# Mutating a nanobody against a Venturia ABM domain protein

The target was an ABM domain-containing protein from Venturia.

Target sequence: MSTQSTIHITFELPPKSLPKFYNALKTLQQHVIAEPECVYFNCFELPKQPGKVRIVKIWNQDKKWRKEAQARKSYYEPFMRVVNALETKPKKVEALQPIEGFYFGR

Starting nanobody, numbered sequentially along its chain: QVQLQESGGGLVQAGGSLRLSCAASGNIVSRYSIGWYRQAPGKEREFVAAINPNGNTDYADSVKGRFTISRDNAKNTVYLQMNSLKPEDTAVYYCASDWGDYWGQGTQVTVSS

A model of the two together, with the target as the first chain:
């Protein structure tokens, strides 16, 4: 049985900094989606909340694997440096536990 | 492997102060945001405060002006200074990193009236 892990990350940024943030995110995305374990990657704005942006990632591996694998991947560091310089509040990270039987992707 | 260890909890009278520490293994305090959360019996875990590597902070409204979060990168440690404590602050306090979803074991804070 395949286990998945889902991560939501919500950023708070000055709206004028969004172009610089999205440029750094495009580079991170290329690395993340190249990983065979990545099943989903998308980026969303939050309506009525200028400067709030959310990334959703789904891995086809459990939470333990994700934590161990991510700690070894240096490609997050350039992105983290950009975000840390731009964000007005610390990002919020939520790990979600998938409930078996509801996944559908086309 | 990242580990987080809380310390500094205890029993204190209302109006008193405590300082909590979150010591991290690995070099994560200079790279990641660290946050404090708390949970009282029968209640949901709630956000208290967070600090990012550049020093930007966020606080829950219920603690603004009374609690101060800070960091010491050389010691790989984040602190929560809790002043003007109230019985409502009684809870187990946890620290957590923003990356990797690591949580500590928790430290009990009890504020007596």
């Amino acid at each position: 049985m395949s286990t998945q892990s889902t991560i939501h990350i919500t950023f708070e940024l000055p709206p004028k900094s969004l172009p610089k943030f999205y440029n750094a995110l495009k580079t991170l995305q290329q690395h993340v989606i190249a990983e065979p374990e990545c099943v989903y990657f998308n980026c969303f704005e939050l309506p009525k909340q200028p400067g709030k942006v959310r990334i959703v990632k789904i891995w086809n591996q459990d939470k333990k694997w994700r934590k161990e694998a991510q700690a070894r991947k240096s490609y997050y560091e350039p992105f983290m440096r950009v975000v840390n310089a731009l964000e007005t509040k610390p990002k919020k990270v939520e790990a979600l536990q998938p409930i078996e039987g509801f996944y559908f992707g086309r | 492997q990242v580990q987080l260890q809380e310390s500094g909890g205890g029993l204190v009278q209302a109006g008193g102060s405590l300082r909590l520490s979150c010591a991290a293994s690995g070099n994560i305090v200079s790279r990641y945001s660290i946050g404090w959360y708390r949970q009282a019996p029968g209640k949901e875990r709630e956000f208290v405060a967070a600090i990012n590597p550049n020093g930007n902070t966020d606080y829950a409204d219920s603690v603004k002006g009374r609690f101060t979060i800070s960091r010491d990168n050389a010691k790989n440690t984040v602190y929560l200074q809790m002043n003007s404590l109230k019985p409502e602050d009684t809870a187990v306090y946890y620290c957590a990193s923003d990356w990797g979803d690591y949580w500590g074991q928790g430290t009990q804070v009890t504020v007596s009236s």

All structures and binding changes described here were predicted by a computational model, not observed in an experiment.

## Ser33Glu

The binder carrying Ser33Glu was predicted to bind far worse than its parent, the starting design. Ser33, in CDR1, had only grazed the target's Glu87, Pro90 and Lys91, and with glutamate there the model found no reliable binding pose. The longer side chain may have crowded this target loop, or been repelled by its Glu87. The mutation was dropped.

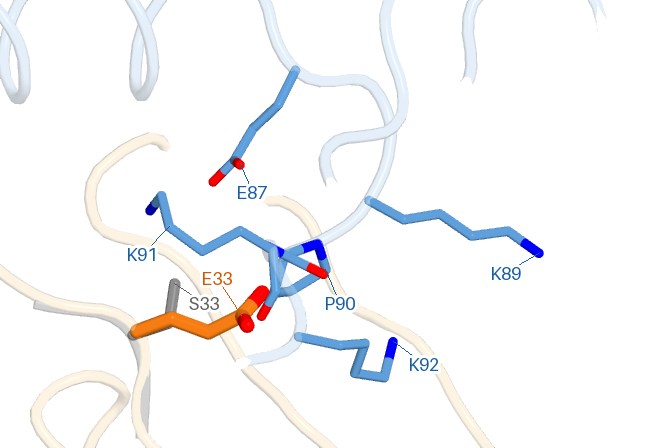
Ser33Glu overlaid on the parent's pose, with the old side chain in gray, the new one in orange, and target residues including Glu87, Pro90 and Lys91 in blue. The close-ups each come from a single predicted structure, whose polar contacts are dashed; the text counts only contacts that most of the models share.

## Thr57His and Gly100Leu

According to the model, Thr57His with Gly100Leu likely enhanced binding. In CDR2, histidine stayed at the fringe of target Lys89 and Pro90, just as threonine had. In CDR3, Gly100 had merely brushed target Arg66 and Lys67, whereas leucine rested against target Gln70 and Ala71.

A few contacts disappeared, including a hydrogen bond from binder Asn54 to the backbone of target Asn84. Leucine's added nonpolar surface plausibly made up for them, though this mutant alone could not separate the two mutations. It became the new parent.

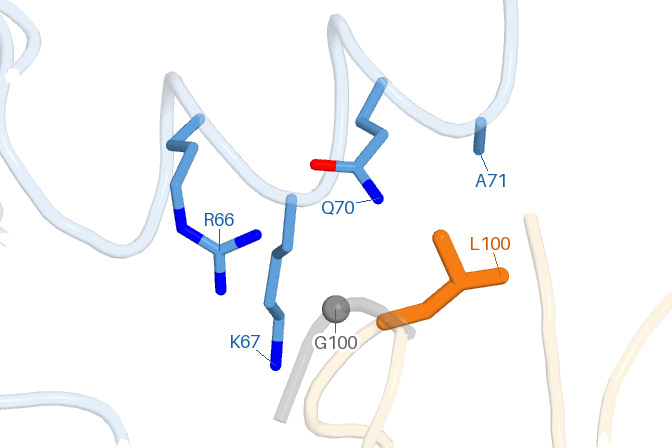
Gly100Leu beside target Arg66, Lys67, Gln70 and Ala71.

## Asn52Met and Trp99Leu

The Asn52Met and Trp99Leu pair hurt predicted binding badly. In CDR2, Asn52 had hydrogen-bonded to target Glu87 and the backbone of target Asn84. In CDR3, Trp99 had spread across the target's Ile9, Tyr76, Met80, Lys91 and Val93.

Methionine cannot reproduce an amide's hydrogen bonds, and leucine covers much less surface than tryptophan. Either loss could explain why the mutant had no dependable pose. Neither mutation was kept.

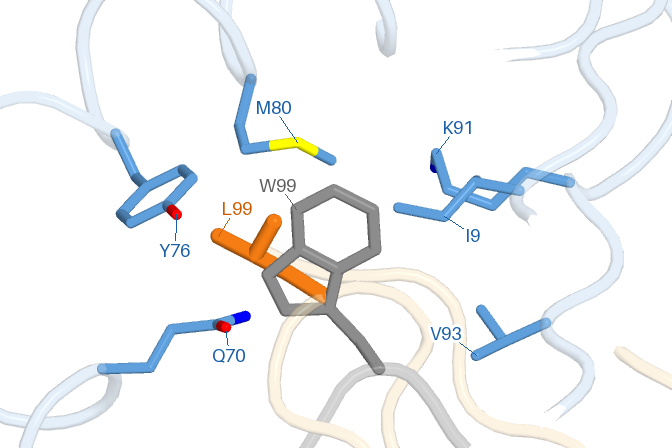
Trp99Leu among target residues including Ile9, Tyr76, Met80 and Val93.

## Asp98Glu and Leu100Glu

The binder carrying Asp98Glu and Leu100Glu roughly matched the parent in predicted binding. In CDR3, Asp98 had lain against target Val93, while the longer glutamate formed a salt bridge with target Lys91. Binder Glu100 gave up leucine's contacts with target Gln70 and Ala71 and only skimmed target Lys67. The new salt bridge may have offset the lost packing. The parent was retained.

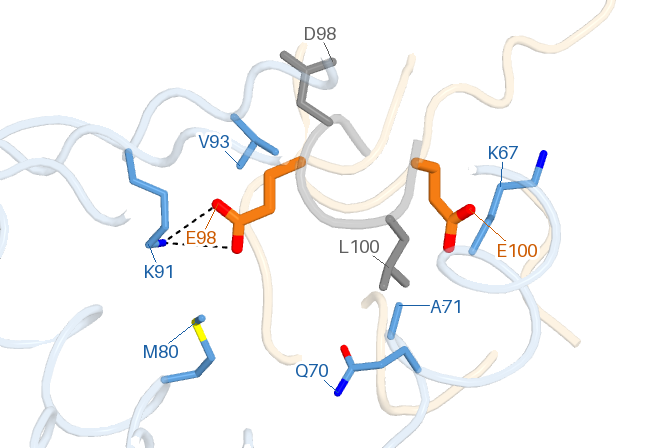
Asp98Glu and Leu100Glu with target residues including Lys67, Ala71, Lys91 and Val93.

## Asn52Tyr

The model indicated that Asn52Tyr likely weakened binding severely, and it could not place the mutant with confidence. Binder Asn52 had fitted against target Glu87 and Pro90 while hydrogen-bonding to Glu87 and the Asn84 backbone. A bulky aromatic ring probably could not keep that short-range polar arrangement. With Trp99 untouched, this mutant showed that binder position 52 was sensitive in its own right. It was discarded.

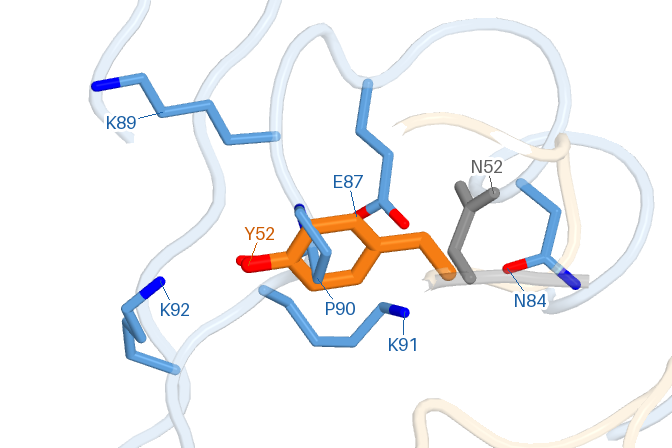
Asn52Tyr overlaid on the parent's pose, near target Asn84, Glu87 and Pro90.

## Asn56Asp and Asp98Asn

Combining Asn56Asp with Asp98Asn greatly harmed computed binding and left no trustworthy pose. In CDR2, Asn56 had hydrogen-bonded to the backbone of target Glu87, while binder Asp98 had contacted target Val93.

Both swaps preserved size but altered charge. Aspartate at 56 lacked the amide's hydrogen-bond donor and may have been repelled by target Glu87, while asparagine at 98 removed a negative charge near the target's lysines. Either could have been responsible, and the parent stayed.

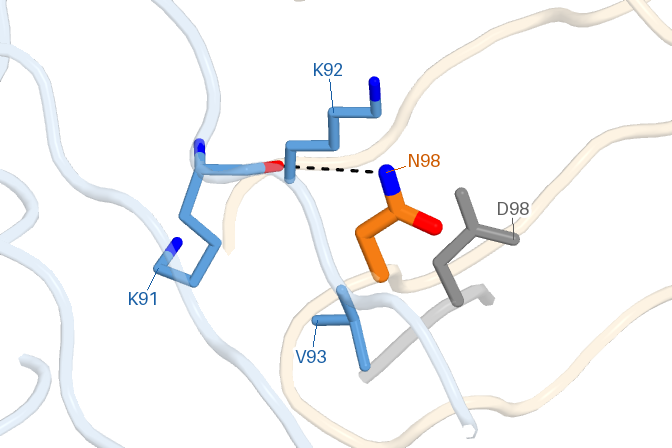
Asp98Asn beside target Lys91, Lys92 and Val93.

## Ser33Arg

The Ser33Arg mutant fell far short of the parent in modelled binding. Serine had made glancing contact with target Glu87, Pro90 and Lys91, and arginine yielded no convincing complex. Since long side chains of both charges had now failed here, lack of room seemed a likelier cause than charge alone. Ser33 remained in the binder.

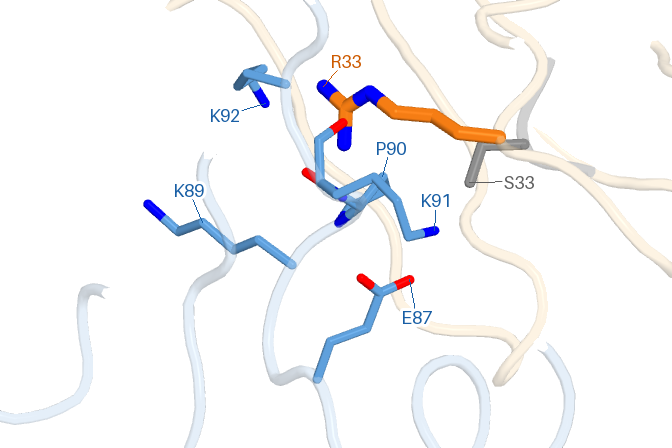
Ser33Arg overlaid on the parent's pose, near target Glu87, Pro90 and Lys91.

## Ser33Thr and Asn54Asp

By the model's account, Ser33Thr with Asn54Asp likely diminished binding sharply, and no reliable pose emerged. Threonine adds only a methyl group, but even that may have been too much beside the target loop around Pro90. Alternatively, binder Asn54 had leaned on target Asn84, and a charged aspartate may have been costly to shield from water there. The two effects could not be separated, and both mutations were dropped.

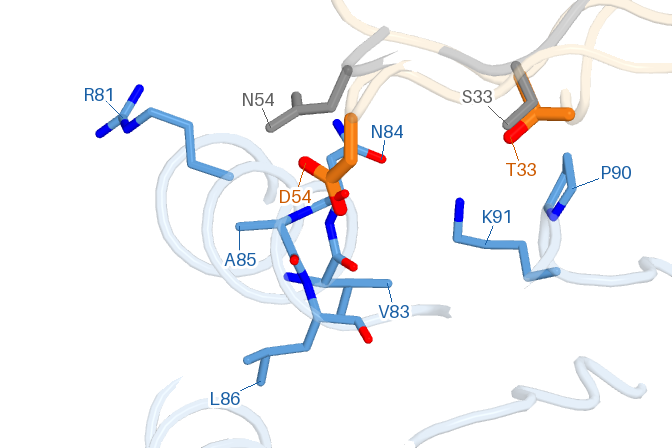
Ser33Thr and Asn54Asp overlaid on the parent's pose, with target residues including Asn84, Ala85, Pro90 and Lys91.

## Ser30Arg

The Ser30Arg mutation helped predicted binding. Neither serine nor arginine at this CDR1 position held a lasting contact with the target, so direct contacts did not explain the gain. Nearby, binder Tyr32 acquired a hydrogen bond to target Gln70, which could reflect an indirect effect on the loop. This mutant became the parent.

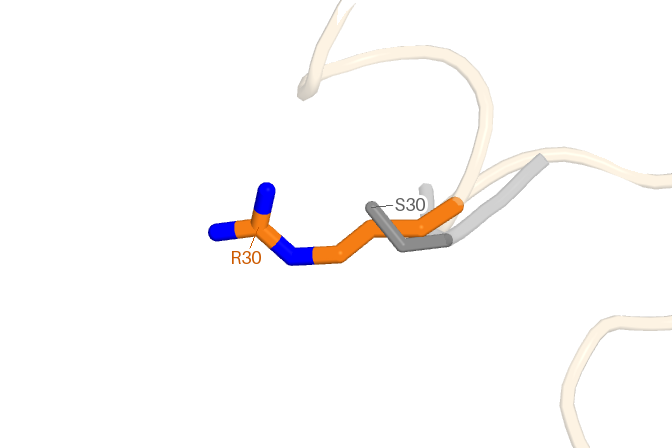
Ser30Arg, with no target residue close enough to be drawn.

## His57Val and Asp101Tyr

The binder carrying His57Val and Asp101Tyr was predicted to underperform the parent by a wide margin. Valine, like histidine, scarcely reached target Lys89 and Pro90. In CDR3, Asp101 had formed a salt bridge with target Lys63 and used its own backbone to hydrogen-bond to target Lys67. Tyrosine lost both links and lay against target Lys63 and Ala95.

Hydrogen bonds from binder Tyr32, Asn56 and Trp99 also vanished, despite some added packing elsewhere. Removing an acid beside two lysines seemed the likelier cause, although valine was not ruled out. Neither mutation was carried forward.

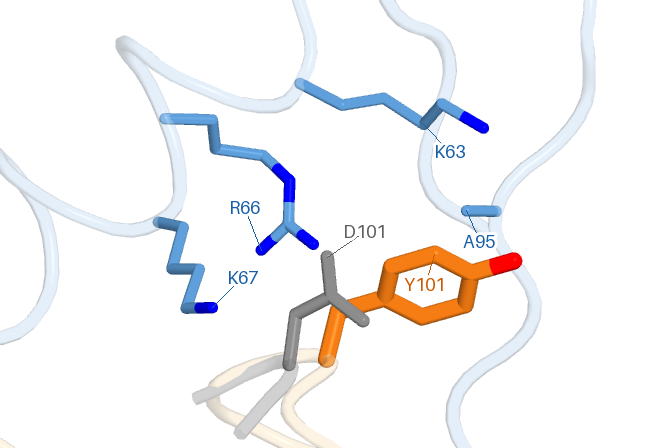
Asp101Tyr with target Lys63, Arg66, Lys67 and Ala95.

## Ile51Leu

The model suggested that Ile51Leu likely reduced binding. Both side chains at this CDR2 position only brushed target Pro90. The differences lay elsewhere: binder Tyr32 lost its hydrogen bond to target Gln70, and binder Trp99 traded its bonds to target Arg66 and Gln70 for one from its backbone to Gln70. Leucine's different branching may have shifted the binder's loops, but the local contacts offered no explanation. Isoleucine was kept.

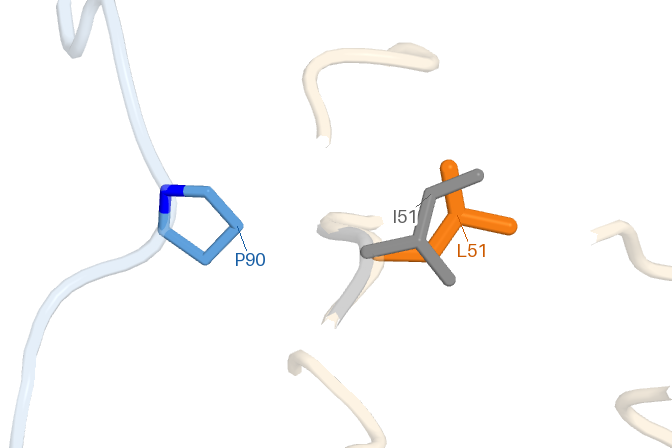
Ile51Leu beside target Pro90.

## Asp58Gln

The Asp58Gln mutation hurt computed binding. In CDR2, Asp58 had formed salt bridges with target Lys89 and Lys92. Neutral glutamine made neither and settled against target Pro90, while binder Asn52 lost its packing on that loop. New contacts from CDR3, including a salt bridge between Asp98 and target Lys91, apparently did not compensate. The result suggested that the lysine pair favored an acidic partner, and Asp58 stayed.

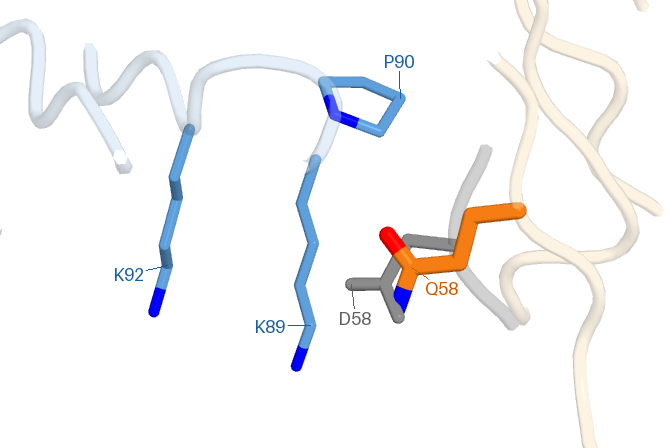
Asp58Gln with target Lys89, Pro90 and Lys92.

## Arg31Ile

The binder carrying Arg31Ile outperformed the parent in predicted binding. In CDR1, Arg31 had formed a salt bridge with target Glu77. Isoleucine gave that up but still touched Glu77, added contact with target Met80, and kept the hydrogen bond from its own backbone to target Asn84.

Exposed salt bridges often contribute little because water competes for both charges, so covering methionine on this target helix may have been the better trade. Binder Trp99 and Leu100 also gained contacts with target Ala71, while binder Tyr32 and Asn56 lost hydrogen bonds. The mutant became the parent.

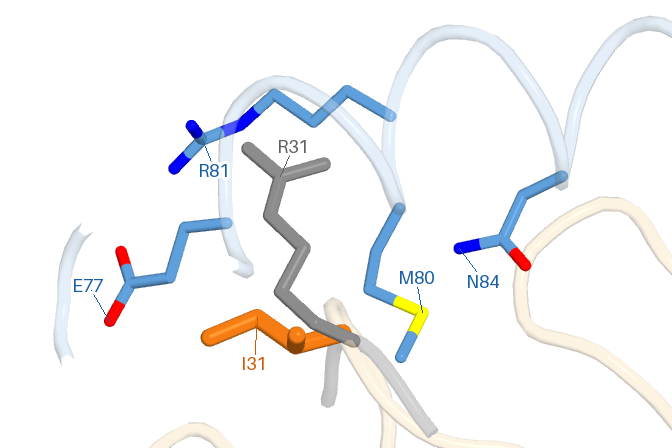
Arg31Ile with target Glu77, Met80, Arg81 and Asn84.

## Tyr32Lys and Asp58Glu

Judging by the model, Tyr32Lys with Asp58Glu likely weakened binding greatly. The ring of binder Tyr32 had rested on target Met80, whereas lysine found no stable partner. Binder Glu58 kept the salt bridge to target Lys92 but lost the one to Lys89, and came close to the like charge of target Glu12. Lost nonpolar contact and a misplaced charge could both have contributed. The parent was unchanged.

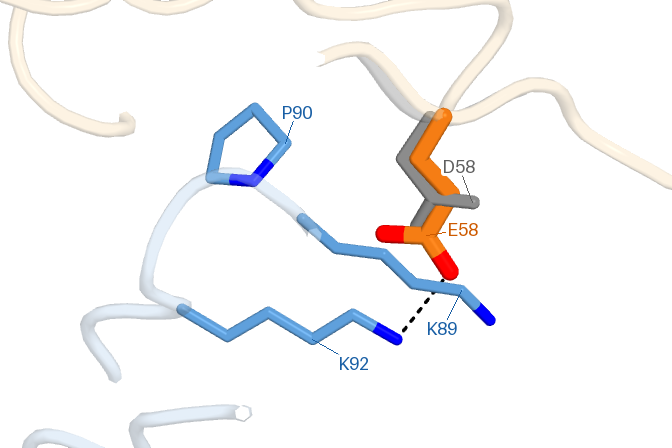
Asp58Glu with target Lys89, Pro90 and Lys92.

## His57Thr

The His57Thr reversion was about neutral for predicted binding. Both residues sat at the edge of target Thr88, Lys89 and Pro90, and binder Trp99 picked up a contact with target Lys91. This suggested that Gly100Leu had supplied the earlier gain it shared with Thr57His, although the binder had changed in between. The parent kept His57.

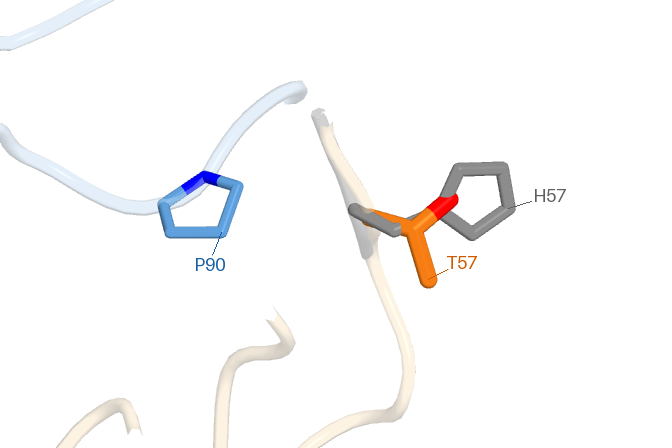
His57Thr beside target Pro90.

## Ile31Lys and Leu100Asp

The binder carrying Ile31Lys and Leu100Asp trailed far behind the parent in modelled binding. Its Lys31 kept the backbone hydrogen bond to target Asn84 but lost isoleucine's contacts with target Glu77 and Met80. Its Asp100 touched target Lys67 instead of Ala71.

Binder Asp98 gained a salt bridge to target Lys91 but let go of Val93, and binder Trp99 lost target Ile9. Putting charges at two nonpolar contacts probably loosened the fit, though neither mutation could be blamed alone. Both were dropped.

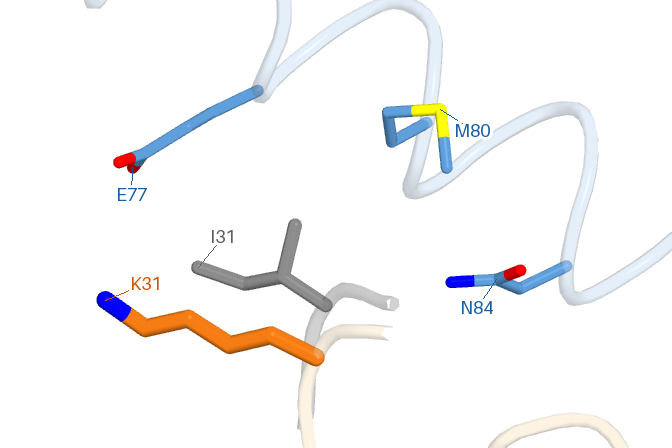
Ile31Lys with target Glu77, Met80 and Asn84.

## The resulting design

The best design overall carried Ser30Arg, Arg31Ile, Thr57His and Gly100Leu. It was predicted to bind far better than the starting nanobody, with a confidently modelled interface.

Final sequence: QVQLQESGGGLVQAGGSLRLSCAASGNIVRIYSIGWYRQAPGKEREFVAAINPNGNHDYADSVKGRFTISRDNAKNTVYLQMNSLKPEDTAVYYCASDWLDYWGQGTQVTVSS

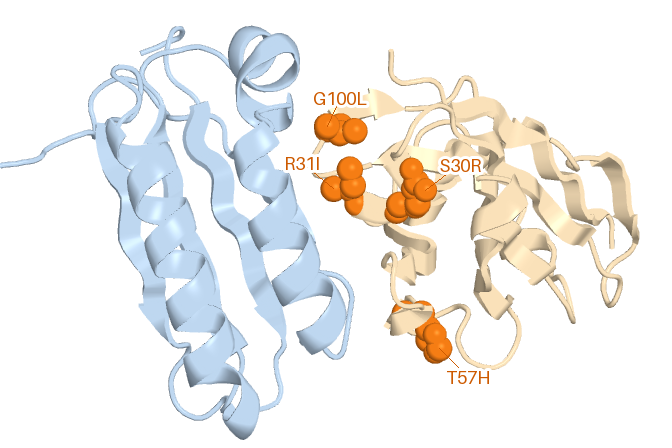
The whole final complex, with the target in pale blue, the binder in pale orange and the side chains that differ from the start as orange spheres.

## What this target wants from a binder

The predictions favored nonpolar coverage of the target's helices and neighboring strands. Binder Trp99 spanned target Ile9, Tyr76, Met80 and Val93, with binder Ile31 and Tyr32 also covering Met80 and binder Leu100 meeting target Ala71. That argued for aromatics at 32 and 99 and aliphatic side chains at 31 and 100. Only position 31 was tested alone, however, and glutamate at 100 was tolerated alongside Asp98Glu.

Along the target's Asn84 to Lys92 stretch, the model preferred compact polar residues on the binder: a small serine at 33, a hydrogen-bonding asparagine at 52, and an aspartate at 58 to pair with target Lys89 and Lys92. It also favored binder Arg30 and Ile51, for reasons direct contacts did not reveal, while position 57 accepted histidine or threonine.

The predictions argued against long or bulky side chains at binder positions 33 and 52, and against neutralizing Asp58. Evidence from paired mutations also advised caution with acids at 54 and 56, lysines at 31 and 32, and removing the negative charge at 98 or 101.